Scientist: An arginine juts from a loop of SycN, a type III secretion chaperone from Ramlibacter rhizophilus, and both chains of our antibody Fv meet it.

The target sequence is: MVGEEWLRRLGAELGGAALVPNAEGLCALTFEGVAITLNLHPHAGALTLRSVVGGLPEEGFEALALQLLAASLGPQGLAMDARGVVYLTRHLSGAASRQHPWHEVFTRFARQAAAWQRRLPQPWEH

The starting Fv is: VH: EVQLVESGGGLVQPGGSLRLSCAASGFTVSKYVMHWVRQAPGKGLEWVGLINQRLGATIYDPKFQDRATISADNSKNTAYLQMNSLRAEDTAVYYCARLSTWDGDYWGQGTLVTVSS VL: DIQMTQSPSSLSASVGDRVTITCRASRDINNFLNWYQQKPGKAPKVLIYYANKLQEGVPSRFSGSGSGTDYTLTISSLQPEDFATYYCLQEYGSTSTFGQGTKVEIK

Colleague: That is Arg83. Every structure and binding outcome here is a computer prediction, not a measurement. Antibody residues carry HC or LC, for heavy or light chain, and the rest belong to the target. Numbering runs sequentially along each chain. Each step modifies the template, the best design so far.

Scientist: What does HC p.Asn52Phe do in CDR-H2?

Colleague: It is predicted to weaken binding. HC Asn52 hydrogen-bonds to the Ala82 backbone, which a phenyl ring cannot do. That may be the cause, though the variant has no reliable pose.

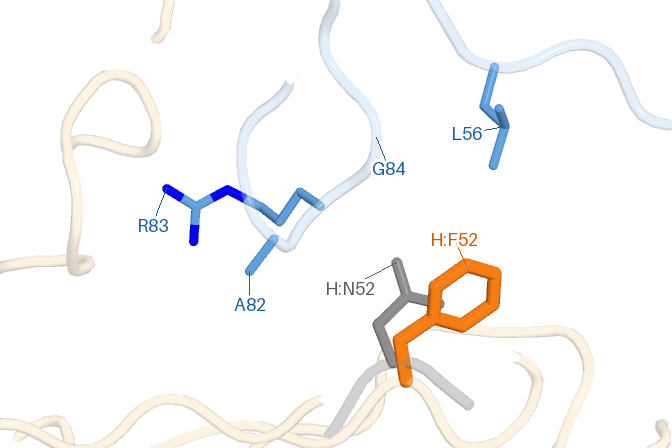
HC p.Asn52Phe near Ala82 and Arg83, with the old side chain gray, the new one orange and target residues blue. Each close-up shows one of several predicted models, with close polar atoms joined by dashes; the description keeps to bonds found in a majority of the models.

Scientist: And HC p.Trp102Tyr in CDR-H3, with LC p.Thr95Ala in CDR-L3?

Colleague: A predicted gain, so this becomes the template. HC Trp102 lies against Pro123 and Trp124, whereas the tyrosine meets His126 and hydrogen-bonds to Glu58. LC Ala95 gives up a backbone hydrogen bond to Arg83. The new polar contact may outweigh that, but neither substitution is isolated.

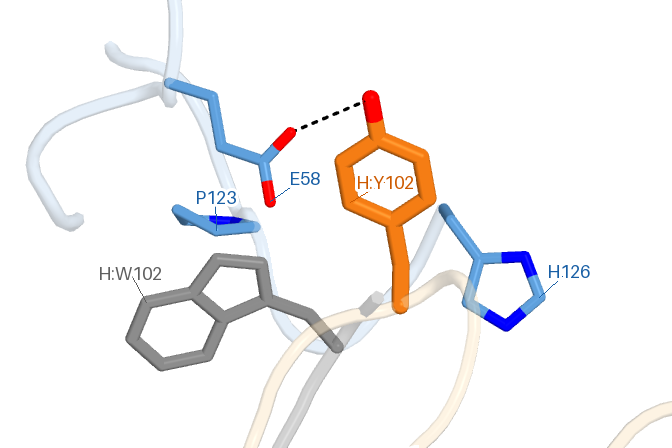
HC p.Trp102Tyr with Glu58, Pro123 and His126.

Scientist: What about HC p.Tyr102Phe with LC p.Glu91Asp?

Colleague: They are expected to reduce affinity greatly. Phenylalanine lacks the hydroxyl for bonding to Glu58, and the shorter aspartate may miss LC Glu91's salt bridge with Arg83. Without a dependable structure, both explanations are inferences.

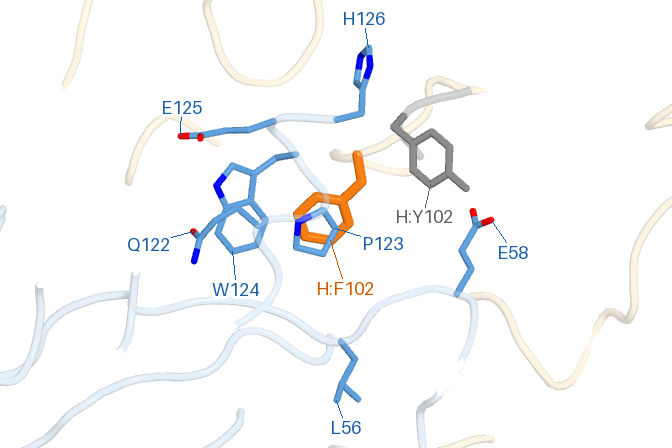
HC p.Tyr102Phe near Glu58 and His126.

Scientist: How do HC p.Leu55Met and HC p.Tyr102Gln fare?

Colleague: The predicted loss is large, and the binding geometry uncertain. HC Leu55 fits a hydrophobic patch of Leu56, Phe61, Met80 and Ala82. Flexible methionine may fit less snugly, while glutamine removes the ring lying against Glu58 and His126.

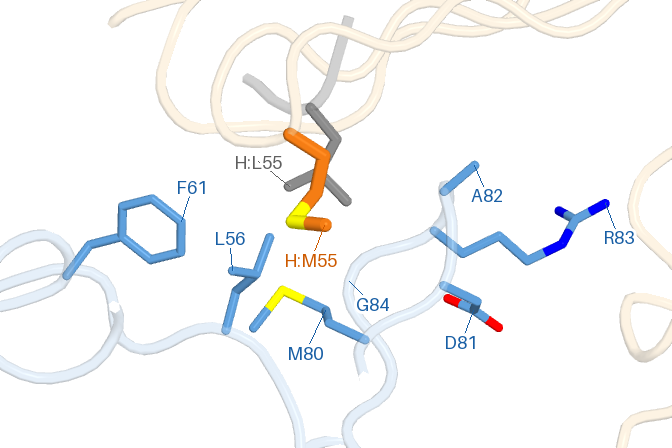
HC p.Leu55Met with Leu56, Phe61, Met80 and Ala82.

Scientist: Suppose we pair HC p.Thr101Glu with LC p.Ser96Arg?

Colleague: That is computed to be highly unfavorable. HC Thr101 has no lasting target contact, but LC Ser96 hydrogen-bonds to Arg83. An arginine replacing that serine could crowd and repel Arg83, though no trustworthy pose confirms it.

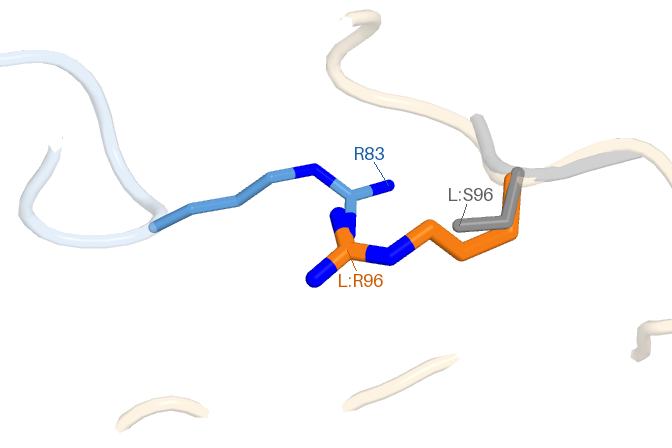
LC p.Ser96Arg beside Arg83.

Scientist: What of HC p.Tyr102Trp, LC p.Tyr49Trp and LC p.Tyr50Phe?

Colleague: Binding is predicted to weaken sharply. In the template, framework residue LC Tyr49 touches His126, LC Tyr50 touches Trp124, and HC Tyr102 bonds to Glu58. The variant cannot be placed confidently, but aromatic character alone seems insufficient here.

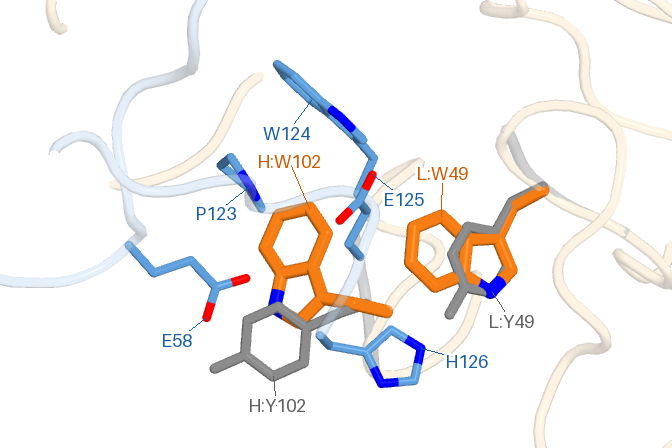
HC p.Tyr102Trp and LC p.Tyr49Trp near Glu58, Trp124 and His126.

Scientist: And HC p.Tyr102Lys alone?

Colleague: It is expected to enhance affinity and is carried forward. The lysine leaves Glu58 and His126 to lie against Glu125, where its positive charge plausibly suits the acid, although no salt bridge appears. LC Phe32 shifts from Trp124 to Pro123, LC Tyr50 also reaches Pro123, and HC Asn52 gains a hydrogen bond to the Arg83 backbone.

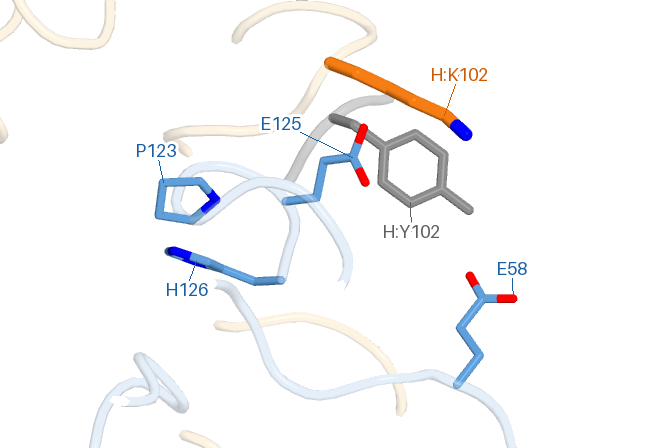
HC p.Tyr102Lys with Glu58, Glu125 and His126.

Scientist: What comes of HC p.Thr101Arg, LC p.Ser94Asn and LC p.Ala95Thr?

Colleague: This step is computed to be favorable and gives the new template. HC Arg101 rests on Trp124, which threonine only grazes, apparently tolerating the like charge of nearby Arg83. LC Asn94 trades serine's backbone bond to Arg83 for packing on Ala82 and a hydrogen bond to its backbone. Restored LC Thr95 regains its Arg83 bond. Backbone hydrogen bonds also appear from HC Lys102 to Trp124 and LC Ser26 to Asn22, while LC Arg27 loses a salt bridge with Glu24. The credit cannot be divided.

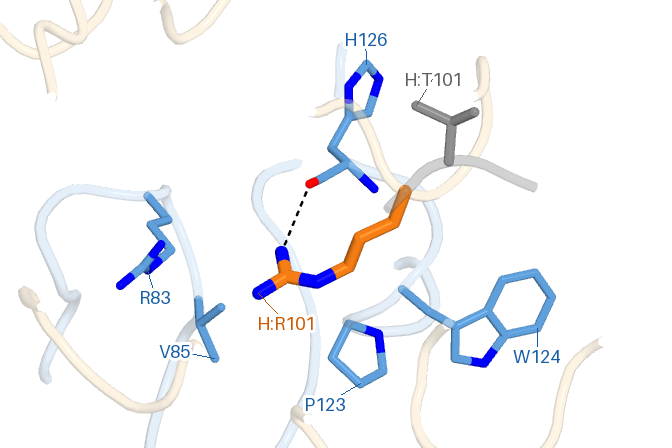
HC p.Thr101Arg near Arg83 and Trp124.

Scientist: How about LC p.Asp28Thr in CDR-L1, with LC p.Thr95Ile?

Colleague: A predicted loss. LC Asp28 sits against Ala28 and hydrogen-bonds to Thr37, whereas threonine merely brushes Ala28. LC Ile95 loses the backbone bond to Arg83, so both loops probably lose polar anchoring.

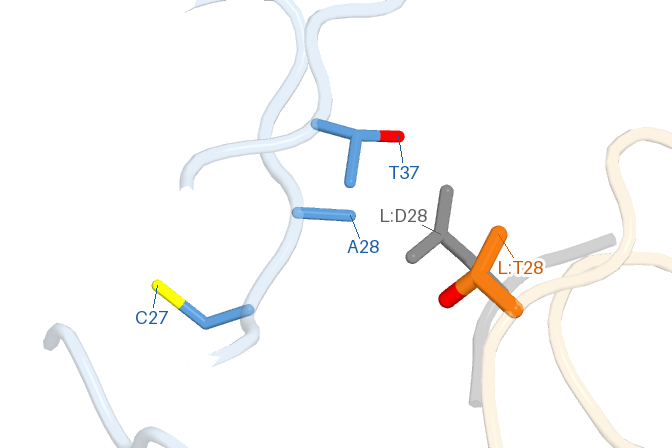
LC p.Asp28Thr with Cys27, Ala28 and Thr37.

Scientist: And HC p.Leu50Lys, HC p.Leu55Phe and LC p.Tyr49Arg?

Colleague: Expected affinity falls steeply, and no convincing pose emerges. Lysine would put positive charge where HC Leu50 meets Arg83, phenylalanine may overfill the Phe61 patch, and arginine removes a ring from beside Trp124. Any of these could contribute.

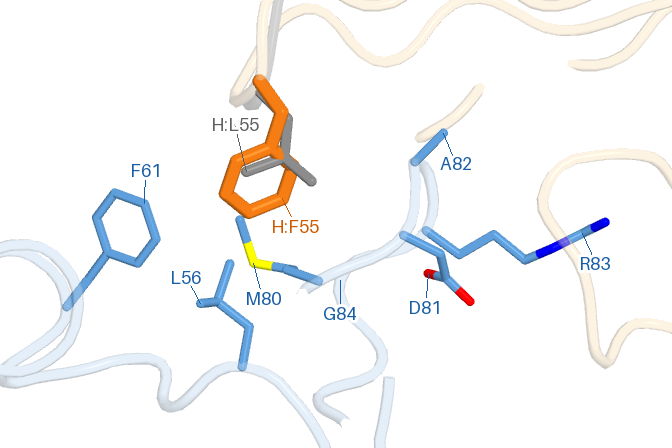
HC p.Leu55Phe near Phe61, Met80 and Ala82.

Scientist: What happens with HC p.His35Asp, LC p.Glu91Trp and LC p.Asn94His?

Colleague: They are predicted to weaken binding, which the local contacts do not explain. HC Asp35 turns a glancing contact with Arg83 into a salt bridge, LC Trp91 packs against Arg83 and Trp124, and LC His94 keeps the Ala82 bond while reaching Asp81. The cost may lie in the backbone hydrogen bonds lost at LC position 91, HC Lys102 and LC Ser26.

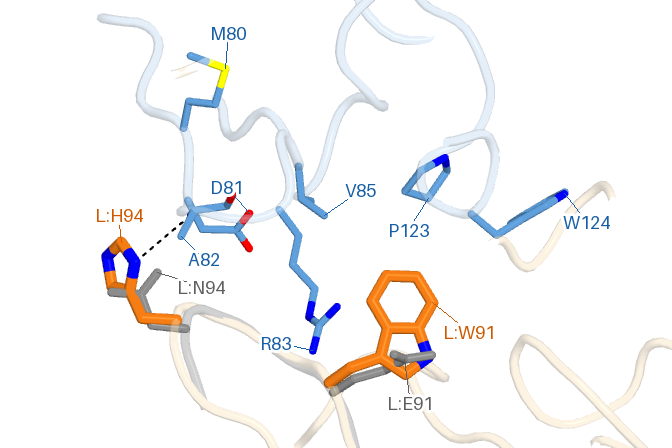
LC p.Asn94His and LC p.Glu91Trp with Asp81, Ala82, Arg83 and Trp124.

Scientist: What about LC p.Asp28Glu with LC p.Tyr49Asn?

Colleague: That pair is computed to be unfavorable. Glutamate still touches Thr37 but loses the hydrogen bond and the Ala28 contact, suggesting that length matters. The small asparagine no longer reaches Trp124.

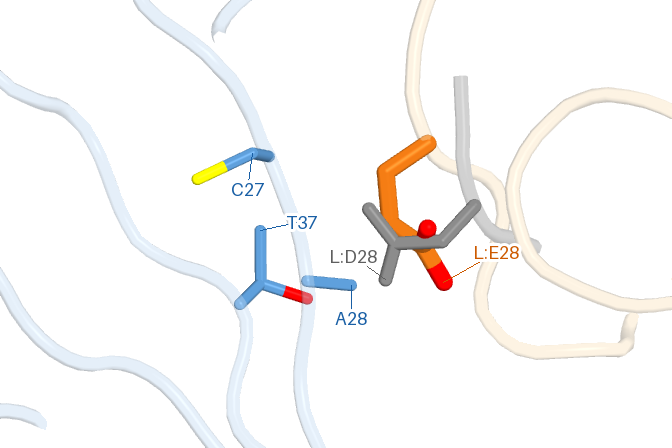
LC p.Asp28Glu beside Ala28 and Thr37.

Scientist: And HC p.Arg101Lys, LC p.Asn30Lys and LC p.Gly93Ser?

Colleague: A large predicted loss. HC Lys101 still meets Trp124, LC Ser93 keeps the backbone bond to Arg83, and LC Lys30 exchanges Val52 packing for a hydrogen bond to Thr37. HC Ala57 leaves Ala82, and the HC Lys102 and LC Ser26 backbone bonds disappear, but this only partly accounts for so big a drop.

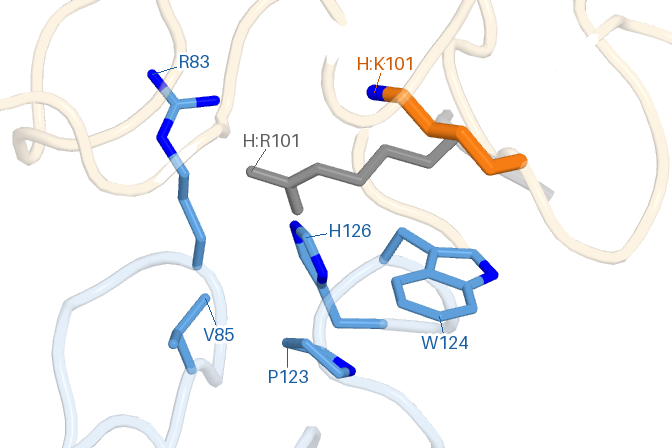
HC p.Arg101Lys near Arg83 and Trp124.

Scientist: How does HC p.Arg101Tyr fare with LC p.Tyr50Asp?

Colleague: The combination is expected to reduce affinity severely, leaving the pose unresolved. Both original residues contact Trp124, and LC Tyr50 also covers Pro123. A short, charged aspartate probably suits that nonpolar surface poorly.

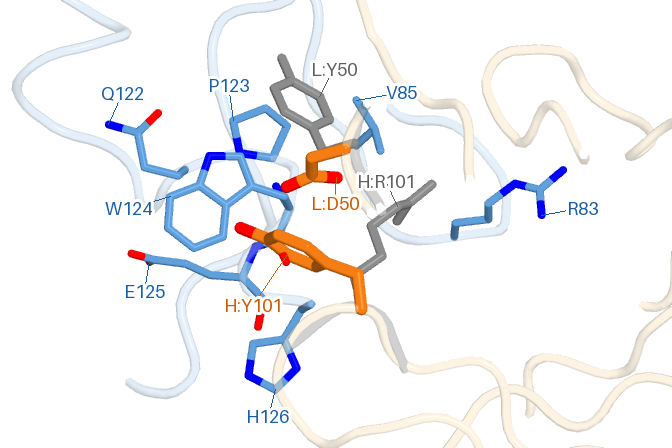
HC p.Arg101Tyr and LC p.Tyr50Asp with Arg83, Pro123 and Trp124.

Scientist: Suppose we make HC p.Leu50Tyr and HC p.Asn52Gln?

Colleague: Predicted binding weakens. Tyrosine adds Ala82 packing, and both new side chains hydrogen-bond to the Arg83 backbone. However, HC Asn52's bond to Ala82 goes, as do the HC Lys102 and LC Ser26 backbone bonds. Extra bulk at the center may displace the edges.

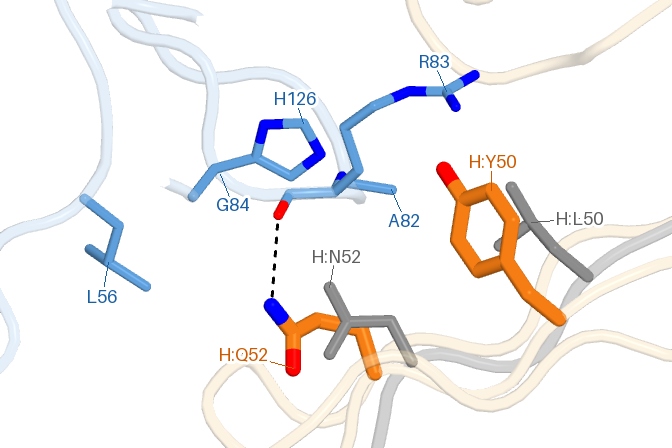
HC p.Asn52Gln and HC p.Leu50Tyr beside Ala82 and Arg83.

Scientist: What of HC p.Lys102Tyr, LC p.Arg27Thr and LC p.Asn94Glu?

Colleague: They are computed to be strongly unfavorable. Tyrosine meets Pro123 and His126 but gives up Glu125 and the Trp124 backbone bond. Threonine only skims Leu26, where LC Arg27 packs, and glutamate loses the hold on Ala82. Separate parts of the interface seem to loosen together.

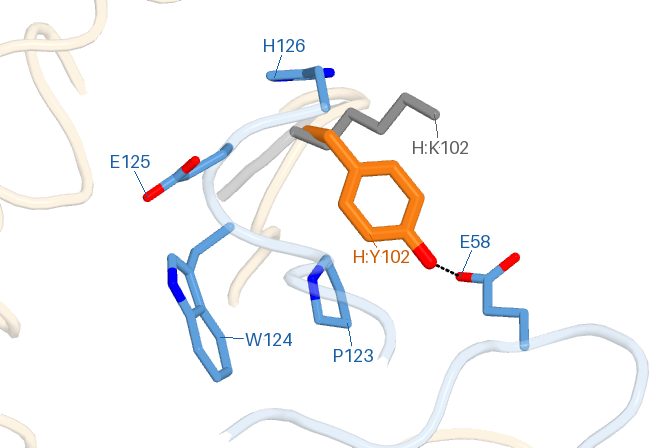
HC p.Lys102Tyr with Pro123, Trp124, Glu125 and His126.

Scientist: And LC p.Asp28Tyr, LC p.Tyr49Phe and LC p.Asn94Ile?

Colleague: These bring a heavy predicted loss. Phenylalanine preserves the Trp124 contact, but LC Tyr28 touches Ala28 without bonding to Thr37, and isoleucine has no amide to offer the Ala82 backbone. Those missing hydrogen bonds are plausible causes.

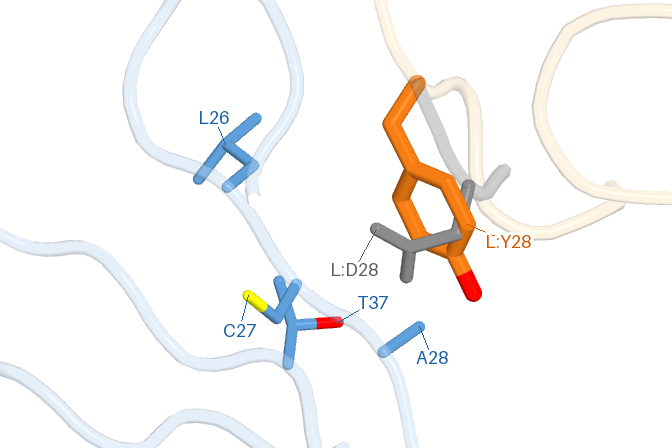
LC p.Asp28Tyr near Ala28 and Thr37.

Scientist: Which design comes out best overall?

Colleague: The template from the eighth step, predicted to bind far more strongly than the start. Its net substitutions are HC p.Thr101Arg, HC p.Trp102Lys and LC p.Ser94Asn.

Its sequence is: VH: EVQLVESGGGLVQPGGSLRLSCAASGFTVSKYVMHWVRQAPGKGLEWVGLINQRLGATIYDPKFQDRATISADNSKNTAYLQMNSLRAEDTAVYYCARLSRKDGDYWGQGTLVTVSS VL: DIQMTQSPSSLSASVGDRVTITCRASRDINNFLNWYQQKPGKAPKVLIYYANKLQEGVPSRFSGSGSGTDYTLTISSLQPEDFATYYCLQEYGNTSTFGQGTKVEIK

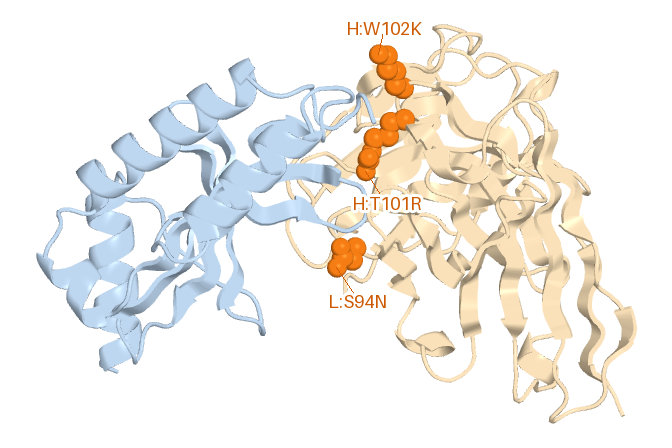
The whole final complex, with the target pale blue, the binder pale orange and side chains that differ from the start as orange spheres.

Scientist: So what does this target want from a binder?

Colleague: The predictions favor surrounding Arg83 with hydrogen bonds from small LC Ser96 and the backbones of LC Glu91, LC Gly93 and LC Thr95. They favor short amides, HC Asn52 and LC Asn94, at the Ala82 backbone, with aliphatic HC Leu50 against Arg83 and HC Leu55 on Phe61 and Met80. Around Pro123 to Glu125, they prefer aromatic LC Tyr49 and LC Tyr50 alongside long, basic HC Arg101 and HC Lys102. At Thr37, they prefer short, polar LC Asp28.

They disfavor positive charge at HC position 50 or LC position 96, extra bulk around Ala82 and Arg83, and stripping rings from beside Trp124. Only HC Asn52 over phenylalanine and HC Lys102 over tyrosine rest on single substitutions, so the other preferences are more tentative.